Biochemist: The target is an amidohydrolase from Rhabditida: MASWCADHLRDTNAWSLEGLPLSVNSDEAAKMFDSAVRQLVSWTDCEQLGGISGTMERMMNAEPEFLMGRVFSLGLDAIGTGKSVRRHPSYKAELDVLLADSANLGTIREQRHAKAVHFFANGWD

The starting minibinder is: MSLLDKLEKAFEKAIEKGDPKGMHFFLAALIESFSDEQFEELIELNKNEKIKEFLREVRKEYR

Computed backbone of the complex, before any changes:
């Protein structure tokens, strides 16, 4: 449980300085996104943050409309939480709203990511 | 049981199916968050060799 997952997490400005700006207002949300993706790549929970689930919860509580947070959460929902666009109309609605919101408010990169998760979730059975 | 534990079986099953194109696009979006150096540090912690190899492939293909 090293500091790798909870230390030096990128806030909004740090993401921008690296050329990966996020459409996010909350530094907490930006930092939790950084940690959540670290935990996914390493396939290791950060117990300090309550694992990937606790990290994602903090992320979404800090900024419920955070585009990349929604991309991350909805994509994992398609894989592991038993949601499907056919069985859960509210899940399909969330994906559709994400796509629309990204077109209005997202960077071009974020728009592509919203399209990617929308495509993925609609094809995942 | 953690979310990662639940996801592990689903990921392995998806990889075995051999047609996870949407999954590639979704994961590429997330792992682009990291430089090559950061990615290598994180992926070395990953103890699931099948998932590790898959993420390396996604990184290579969509870099």
């Amino acid at each position: 449980m090293a500091s790798w997952c909870a230390d030096h997490l990128r806030d909004t400005n740090a993401w921008s300085l690296e050329g990966l700006p996020l459409s996010v207002n909350s530094d907490e949300a930006a930092k939790m996104f950084d940690s959540a993706v670290r935990q996914l790549v390493s396939w290791t929970d950060c117990e300090q943050l309550g694992g990937i689930s606790g990290t994602m919860e903090r992320m979404m509580n800090a900024e419920p409309e955070f585009l990349m947070g929604r991309v991350f959460s909805l994509g994992l929902d398609a894989i592991g939480t038993g949601k499907s666009v056919r069985r859960h109309p509210s899940y399909k609605a969330e994906l559709d709203v994400l796509l629309a919101d990204s077109a209005n408010l997202g960077t071009i990169r974020e728009q592509r990511h919203a399209k990617a998760v929308h495509f993925f979730a609609n094809g995942w059975d | 049981m953690s979310l990662l534990d639940k996801l592990e079986k689903a990921f392995e099953k998806a990889i075995e199916k051999g047609d996870p194109k949407g999954m590639h696009f979704f994961l590429a979006a997330l792992i682009e968050s990291f430089s090559d150096e950061q990615f290598e540090e994180l992926i070395e912690l990953n103890k699931n060799e099948k998932i590790k190899e898959f993420l390396r492939e996604v990184r290579k293909e969509y870099r």

Structural biologist: Every structure and binding outcome here is computed rather than measured.

Biochemist: The first design has L4S, F25V and F34V. Binder L4 lies against target W43, T44, D45 and I52, F25 grazes target A116 and F119, and F34 covers target V37, R38 and V41. Is predicted binding increased, decreased or unchanged?

Structural biologist: Decreased. S4 hydrogen-bonds to target D45 and V25 meets target A116, but V34 hardly reaches the surface. The smaller side chains probably sacrifice hydrophobic packing.

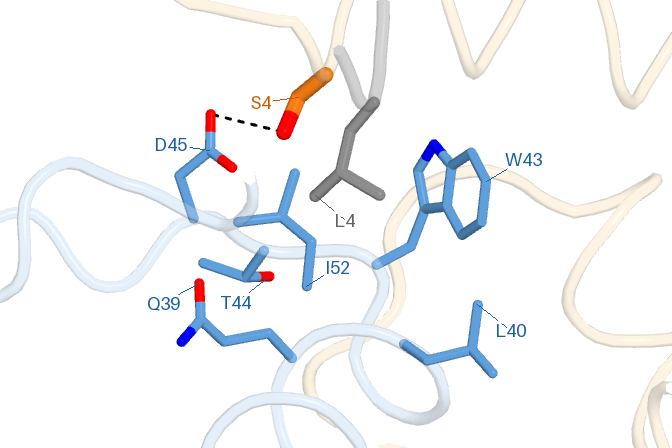
L4S near target W43, D45 and I52, with the old side chain gray, the new orange and target residues blue. Throughout, dashed lines are the polar contacts of just the one model drawn; the text goes by what most predictions agree on, which may be fewer bonds.

Biochemist: Binder E32 forms a salt bridge with target R109 and a hydrogen bond with H113, while binder N46 hydrogen-bonds to the target backbone at V41 and S42. Do E32A and N46K undermine the predicted binding?

Structural biologist: Yes, severely. A32 only brushes target L20, and K46 rests on target W43. Losing both sets of polar anchors is the likely cause.

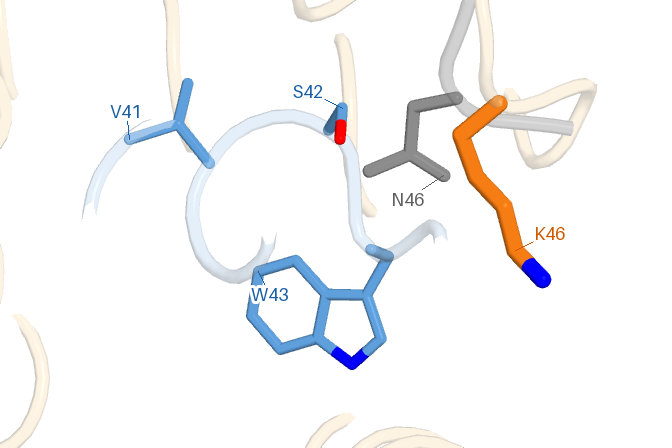
N46K near target V41, S42 and W43.

Biochemist: Are E32D, S33Q and L45K likely to make the binder stickier? E32 holds target R109 and H113, S33 touches target R10 and W15, and L45 meets target W4 and S42.

Structural biologist: Yes, it is predicted to be stickier, and this becomes the best design so far. D32 keeps both partners and adds a backbone hydrogen bond to target R109. Q33 also bonds to that arginine and reaches target F33 and V37, while K45 retains target W4. The richer polar network may explain the gain.

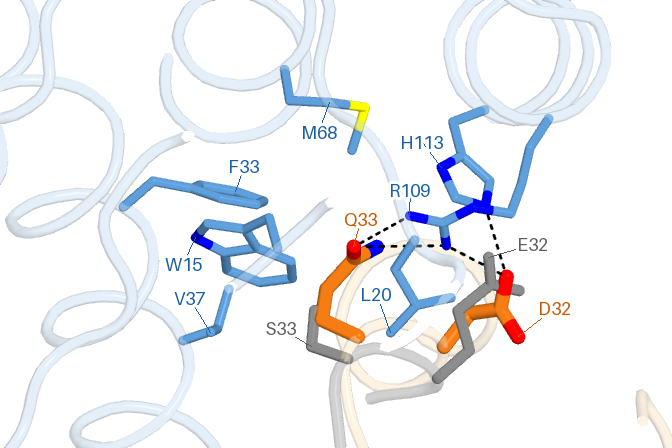
S33Q and E32D near target W15, R109 and H113.

Biochemist: On that design, are E8D, G22E and A29I predicted to strengthen or weaken binding? E8 touches target W43, G22 skims target A116, F119 and F120, and A29 meets target H113.

Structural biologist: To weaken it. D8 hydrogen-bonds to target W43, E22 meets target F120 and W124, and I29 shifts to target V71. Placing a charge among aromatic rings may be costly.

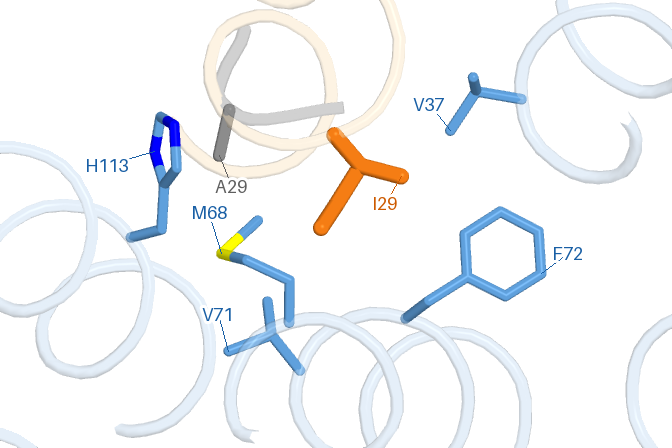
A29I near target V71 and H113.

Biochemist: Binder F25 rests on target A116 and F119, and F34 on target R10, V37, R38 and V41. Is binding lost with F25A and F34L?

Structural biologist: No, predicted binding is preserved, though neither mutation is kept. A25 nearly loses contact, suggesting that ring is dispensable, and L34 still covers both target valines.

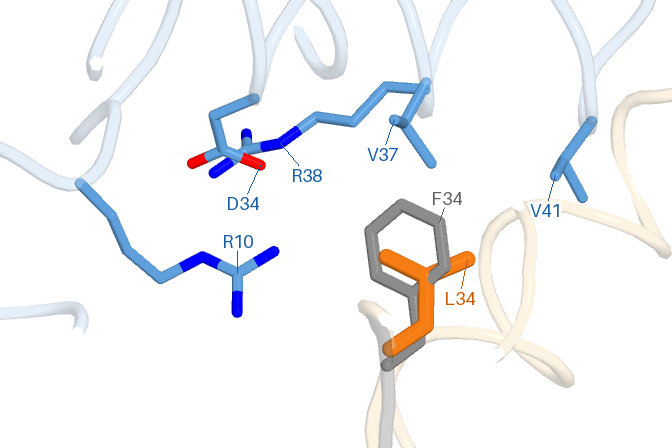
F34L near target V37 and V41.

Biochemist: Binder K45 touches target W4, N46 bonds to target V41, and K47 has no stable partner. How would you classify the effect of K45E, N46H and K47Y?

Structural biologist: Predicted binding is greatly decreased. E45 and Y47 make no lasting contact, and H46 moves to target W43. As with N46K, the hydrogen bond to the backbone disappears, which suggests it matters.

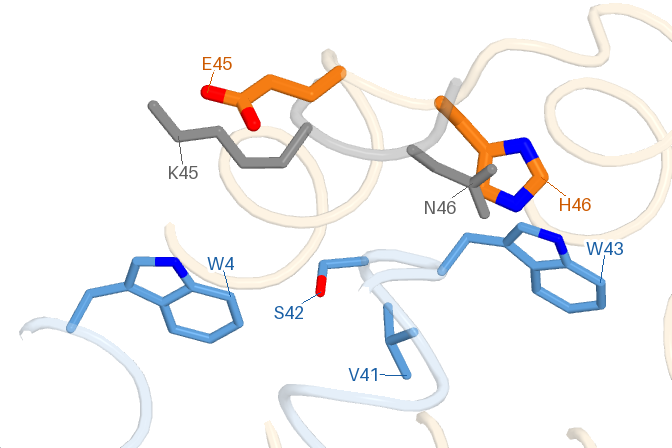
N46H and K45E near target W4, V41 and W43.

Biochemist: Do L7F and F34M undermine the best design so far? L7 sits against target W43, L76 and I79, and F34 spans target R10, V37, R38 and V41.

Structural biologist: Yes, modelled binding weakens. F7 adds target L40, while M34 keeps only the valines. Since L34 was tolerated with those same contacts, bulk at binder position 7 is the likelier problem.

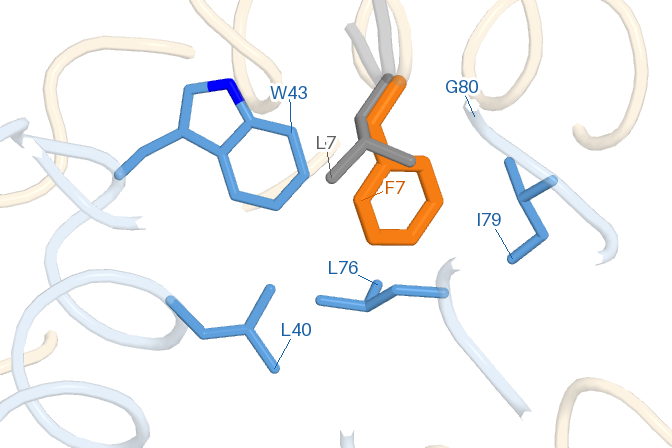
L7F near target L40, W43 and L76.

Biochemist: Binder L4 nestles against target W43, T44, D45 and I52, and L42 against target R38 and V41. Should L4H and L42V make it stickier?

Structural biologist: No, it is predicted to be far less sticky. H4 hydrogen-bonds to target T44 and D45, and V42 touches target W4, V41 and S42. The new bonds apparently cannot replace the leucines' fit.

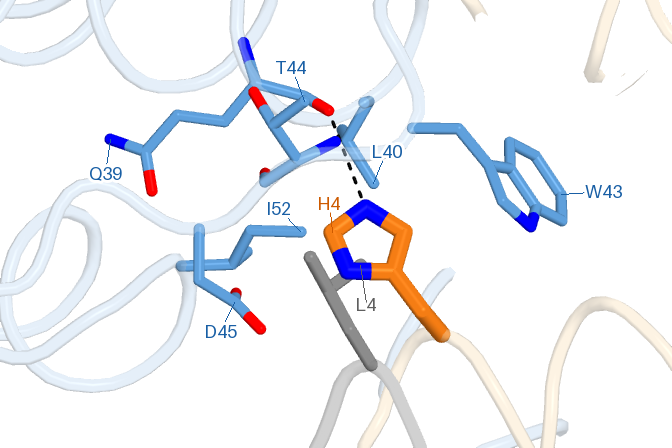
L4H near target W43, T44 and D45.

Biochemist: Would L4Q, K6H and I51F strengthen or weaken binding? L4 occupies that same patch, K6 grazes target G80, and I51 touches target W43.

Structural biologist: They are predicted to weaken it sharply. Q4 bonds to the backbone of target W43 but loses the leucine's other partners. H6 meets target I79 and G80, and F51 adds target L40. Replacing binder L4 is again a suspect, though it is not isolated.

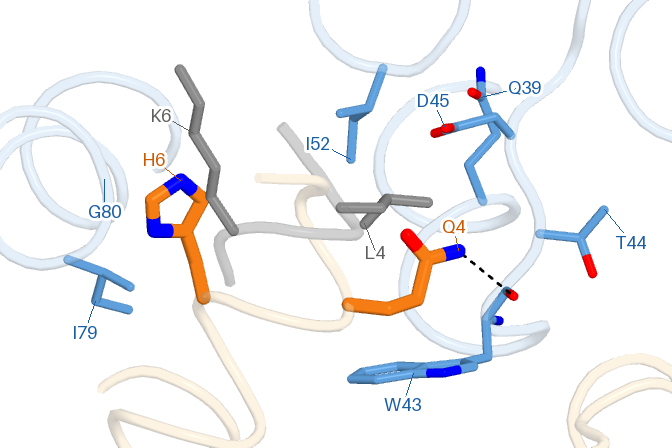
L4Q and K6H near target W43, I52, I79 and G80.

Biochemist: Binder M23 lies on target F120 and W124, and L30 on target L40 and F72. Is binding lost with M23W and L30V?

Structural biologist: No, predicted binding improves, and both join the best design so far. W23 reaches target W43 and I79, V30 sits on target V37 and L40, and binder F26 gains target L40 and F72. The hydrophobic center may fit better, although binder F11 loses its contacts.

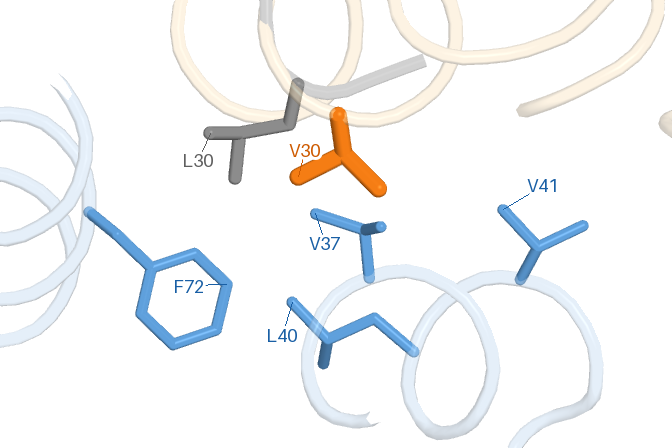
L30V near target V37, L40 and F72.

Biochemist: Binder K21 brushes target W124, A29 touches target H113, and Q38 hydrogen-bonds to target E18. With K21R, A29I and Q38R, is computed binding increased, decreased or unchanged?

Structural biologist: Essentially unchanged, so they are set aside. R21 settles on target W124 and I29 adds target V71, perhaps offsetting repulsion between binder R38 and the target's own R38.

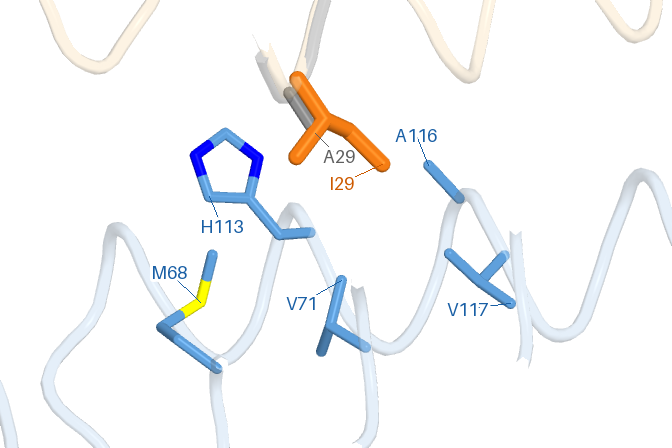
A29I near target V71 and H113.

Biochemist: Do L4I, L7I and Q38N undermine the interface? L4 contacts target W43, T44, D45 and I52, L7 contacts target W43 and L76, and Q38 bonds to target E18.

Structural biologist: Yes, predicted binding falls steeply. The isoleucines keep every partner except target T44, while the shorter N38 loses its hydrogen bond. Binder E8, W23 and N48 lose interactions with target W43, so branching nearer the backbone may disturb the fit there.

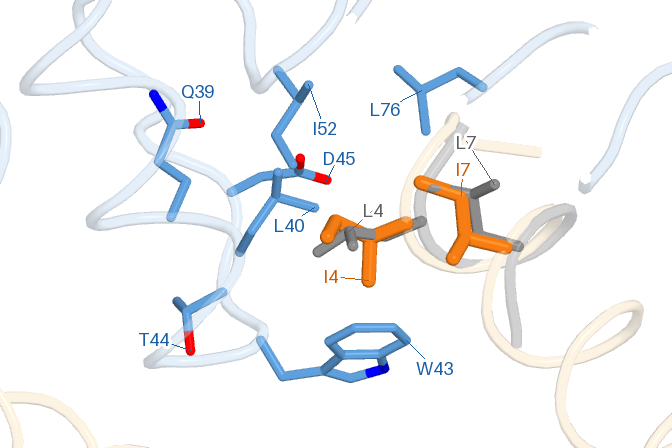
L4I and L7I near target W43, I52 and L76.

Biochemist: Binder K21 only skims target W124, and G22 skims target I79 and F120. Are K21R and G22E likely to add stickiness?

Structural biologist: No, the binder is expected to be less sticky. R21 finds no lasting partner, and E22 grazes target F120 and W124. Both designs with G22E fare worse, suggesting glutamate suits this nonpolar patch poorly.

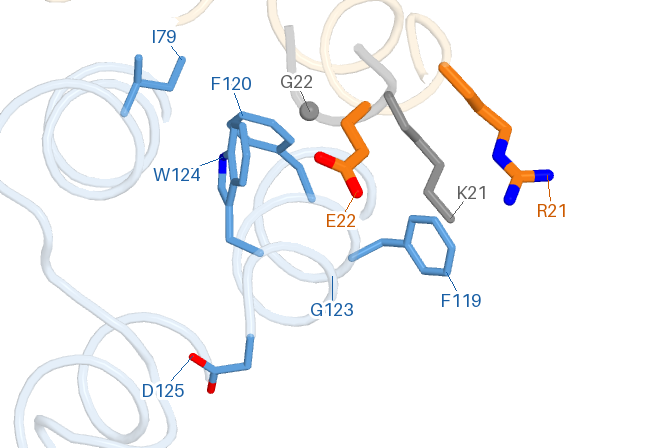
G22E and K21R near target F120 and W124.

Biochemist: Binder A29 meets target H113, and I51 meets target W43. Are A29I and I51M predicted to strengthen or weaken binding?

Structural biologist: Neither; it stays about the same, and they are not kept. I29 adds target V71, and M51 still touches target W43, plausibly an even hydrophobic exchange.

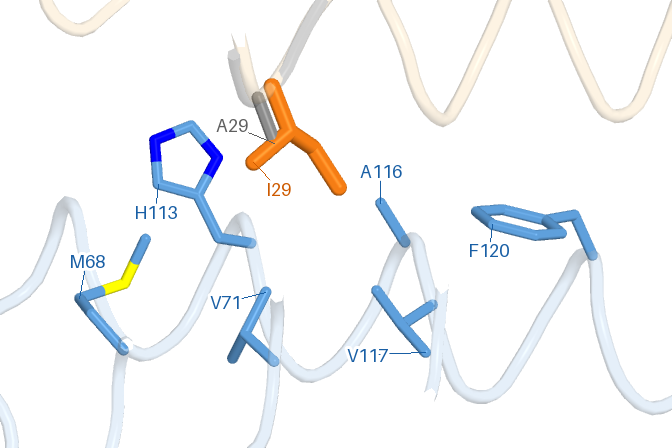
A29I near target V71, H113 and V117.

Biochemist: Is binding lost with just K21R and A29I, where K21 brushes target W124 and A29 rests on target H113?

Structural biologist: No, predicted binding holds, and the best design so far stands. R21 lacks a stable contact, and I29 again reaches target V71 without evident benefit. Tolerance of this pair points further toward G22E in the earlier losses.

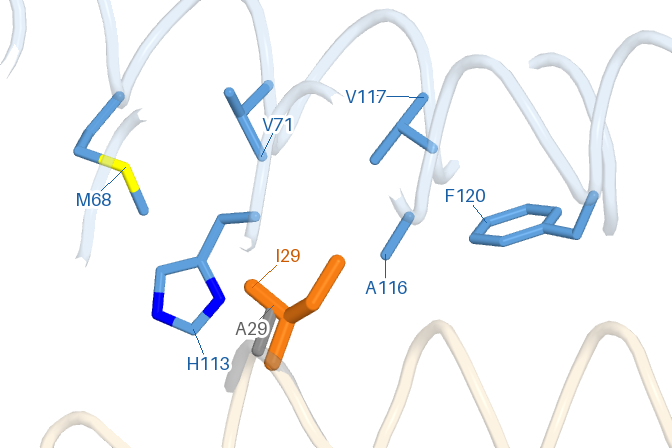
A29I near target M68, V71 and H113.

Biochemist: Binder A10 grazes target I79 and G80, K45 lies on target W4, and I51 on target W43. How would you classify A10V, K45V and I51H?

Structural biologist: Predicted binding is decreased. V10 remains peripheral, V45 trades target W4 for S42, and H51 stays on target W43. Leaving one tryptophan, or putting a more polar group beside the other, could be responsible.

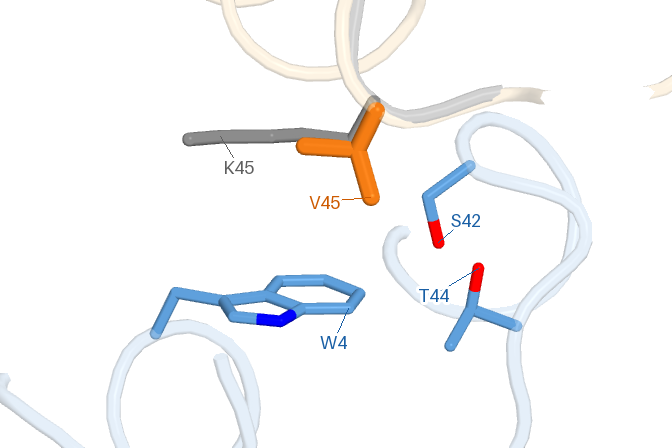
K45V near target W4 and S42.

Biochemist: Binder L7 touches target W43 and L76, and V30 touches target V37 and L40. Do L7F and V30W undermine that fit?

Structural biologist: Yes, modelled binding is much weaker. F7 adds target G80, and W30 contacts target F33, L40, V71 and F72. Binder W23 loses target W43 and binder F26 loses target F72, so the larger rings probably displace their neighbors.

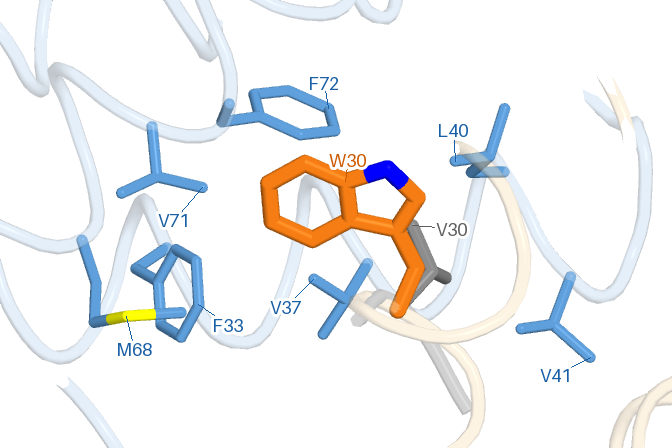
V30W near target F33, L40, V71 and F72.

Biochemist: Which design is best overall?

Structural biologist: The predictions favor the one carrying M23W, L30V, E32D, S33Q and L45K: MSLLDKLEKAFEKAIEKGDPKGWHFFLAAVIDQFSDEQFEELIEKNKNEKIKEFLREVRKEYR

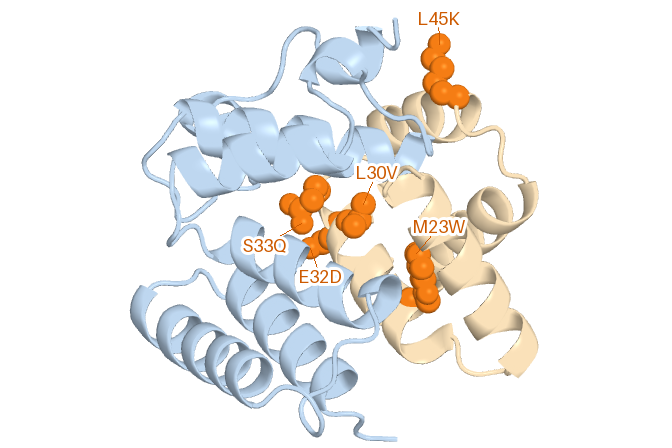
The final complex, with the target pale blue, the binder pale orange and the mutated side chains as orange spheres.

Biochemist: What does this target want from a binder?

Structural biologist: The predictions favor a closely fitted hydrophobic center. That means binder L4, L7 and W23 around target W43, aromatic F26 against target F72 and L76, and compact V30 beside target V37 and L40. Binder position 34 suits a sizable nonpolar residue, phenylalanine or leucine, over target V37 and V41.

They also favor polar anchors around that center: acidic binder D32 at target R109 and H113, binder Q33 bonding to the same arginine, and binder N46 bonding to the backbone of target V41.

In the binder, they argue against replacing L4 or N46, putting large rings at 7 or 30, and placing glutamate at 22, while extra bulk at 29 brings no apparent gain. Because the mutations always come in groups, each of these preferences remains an inference.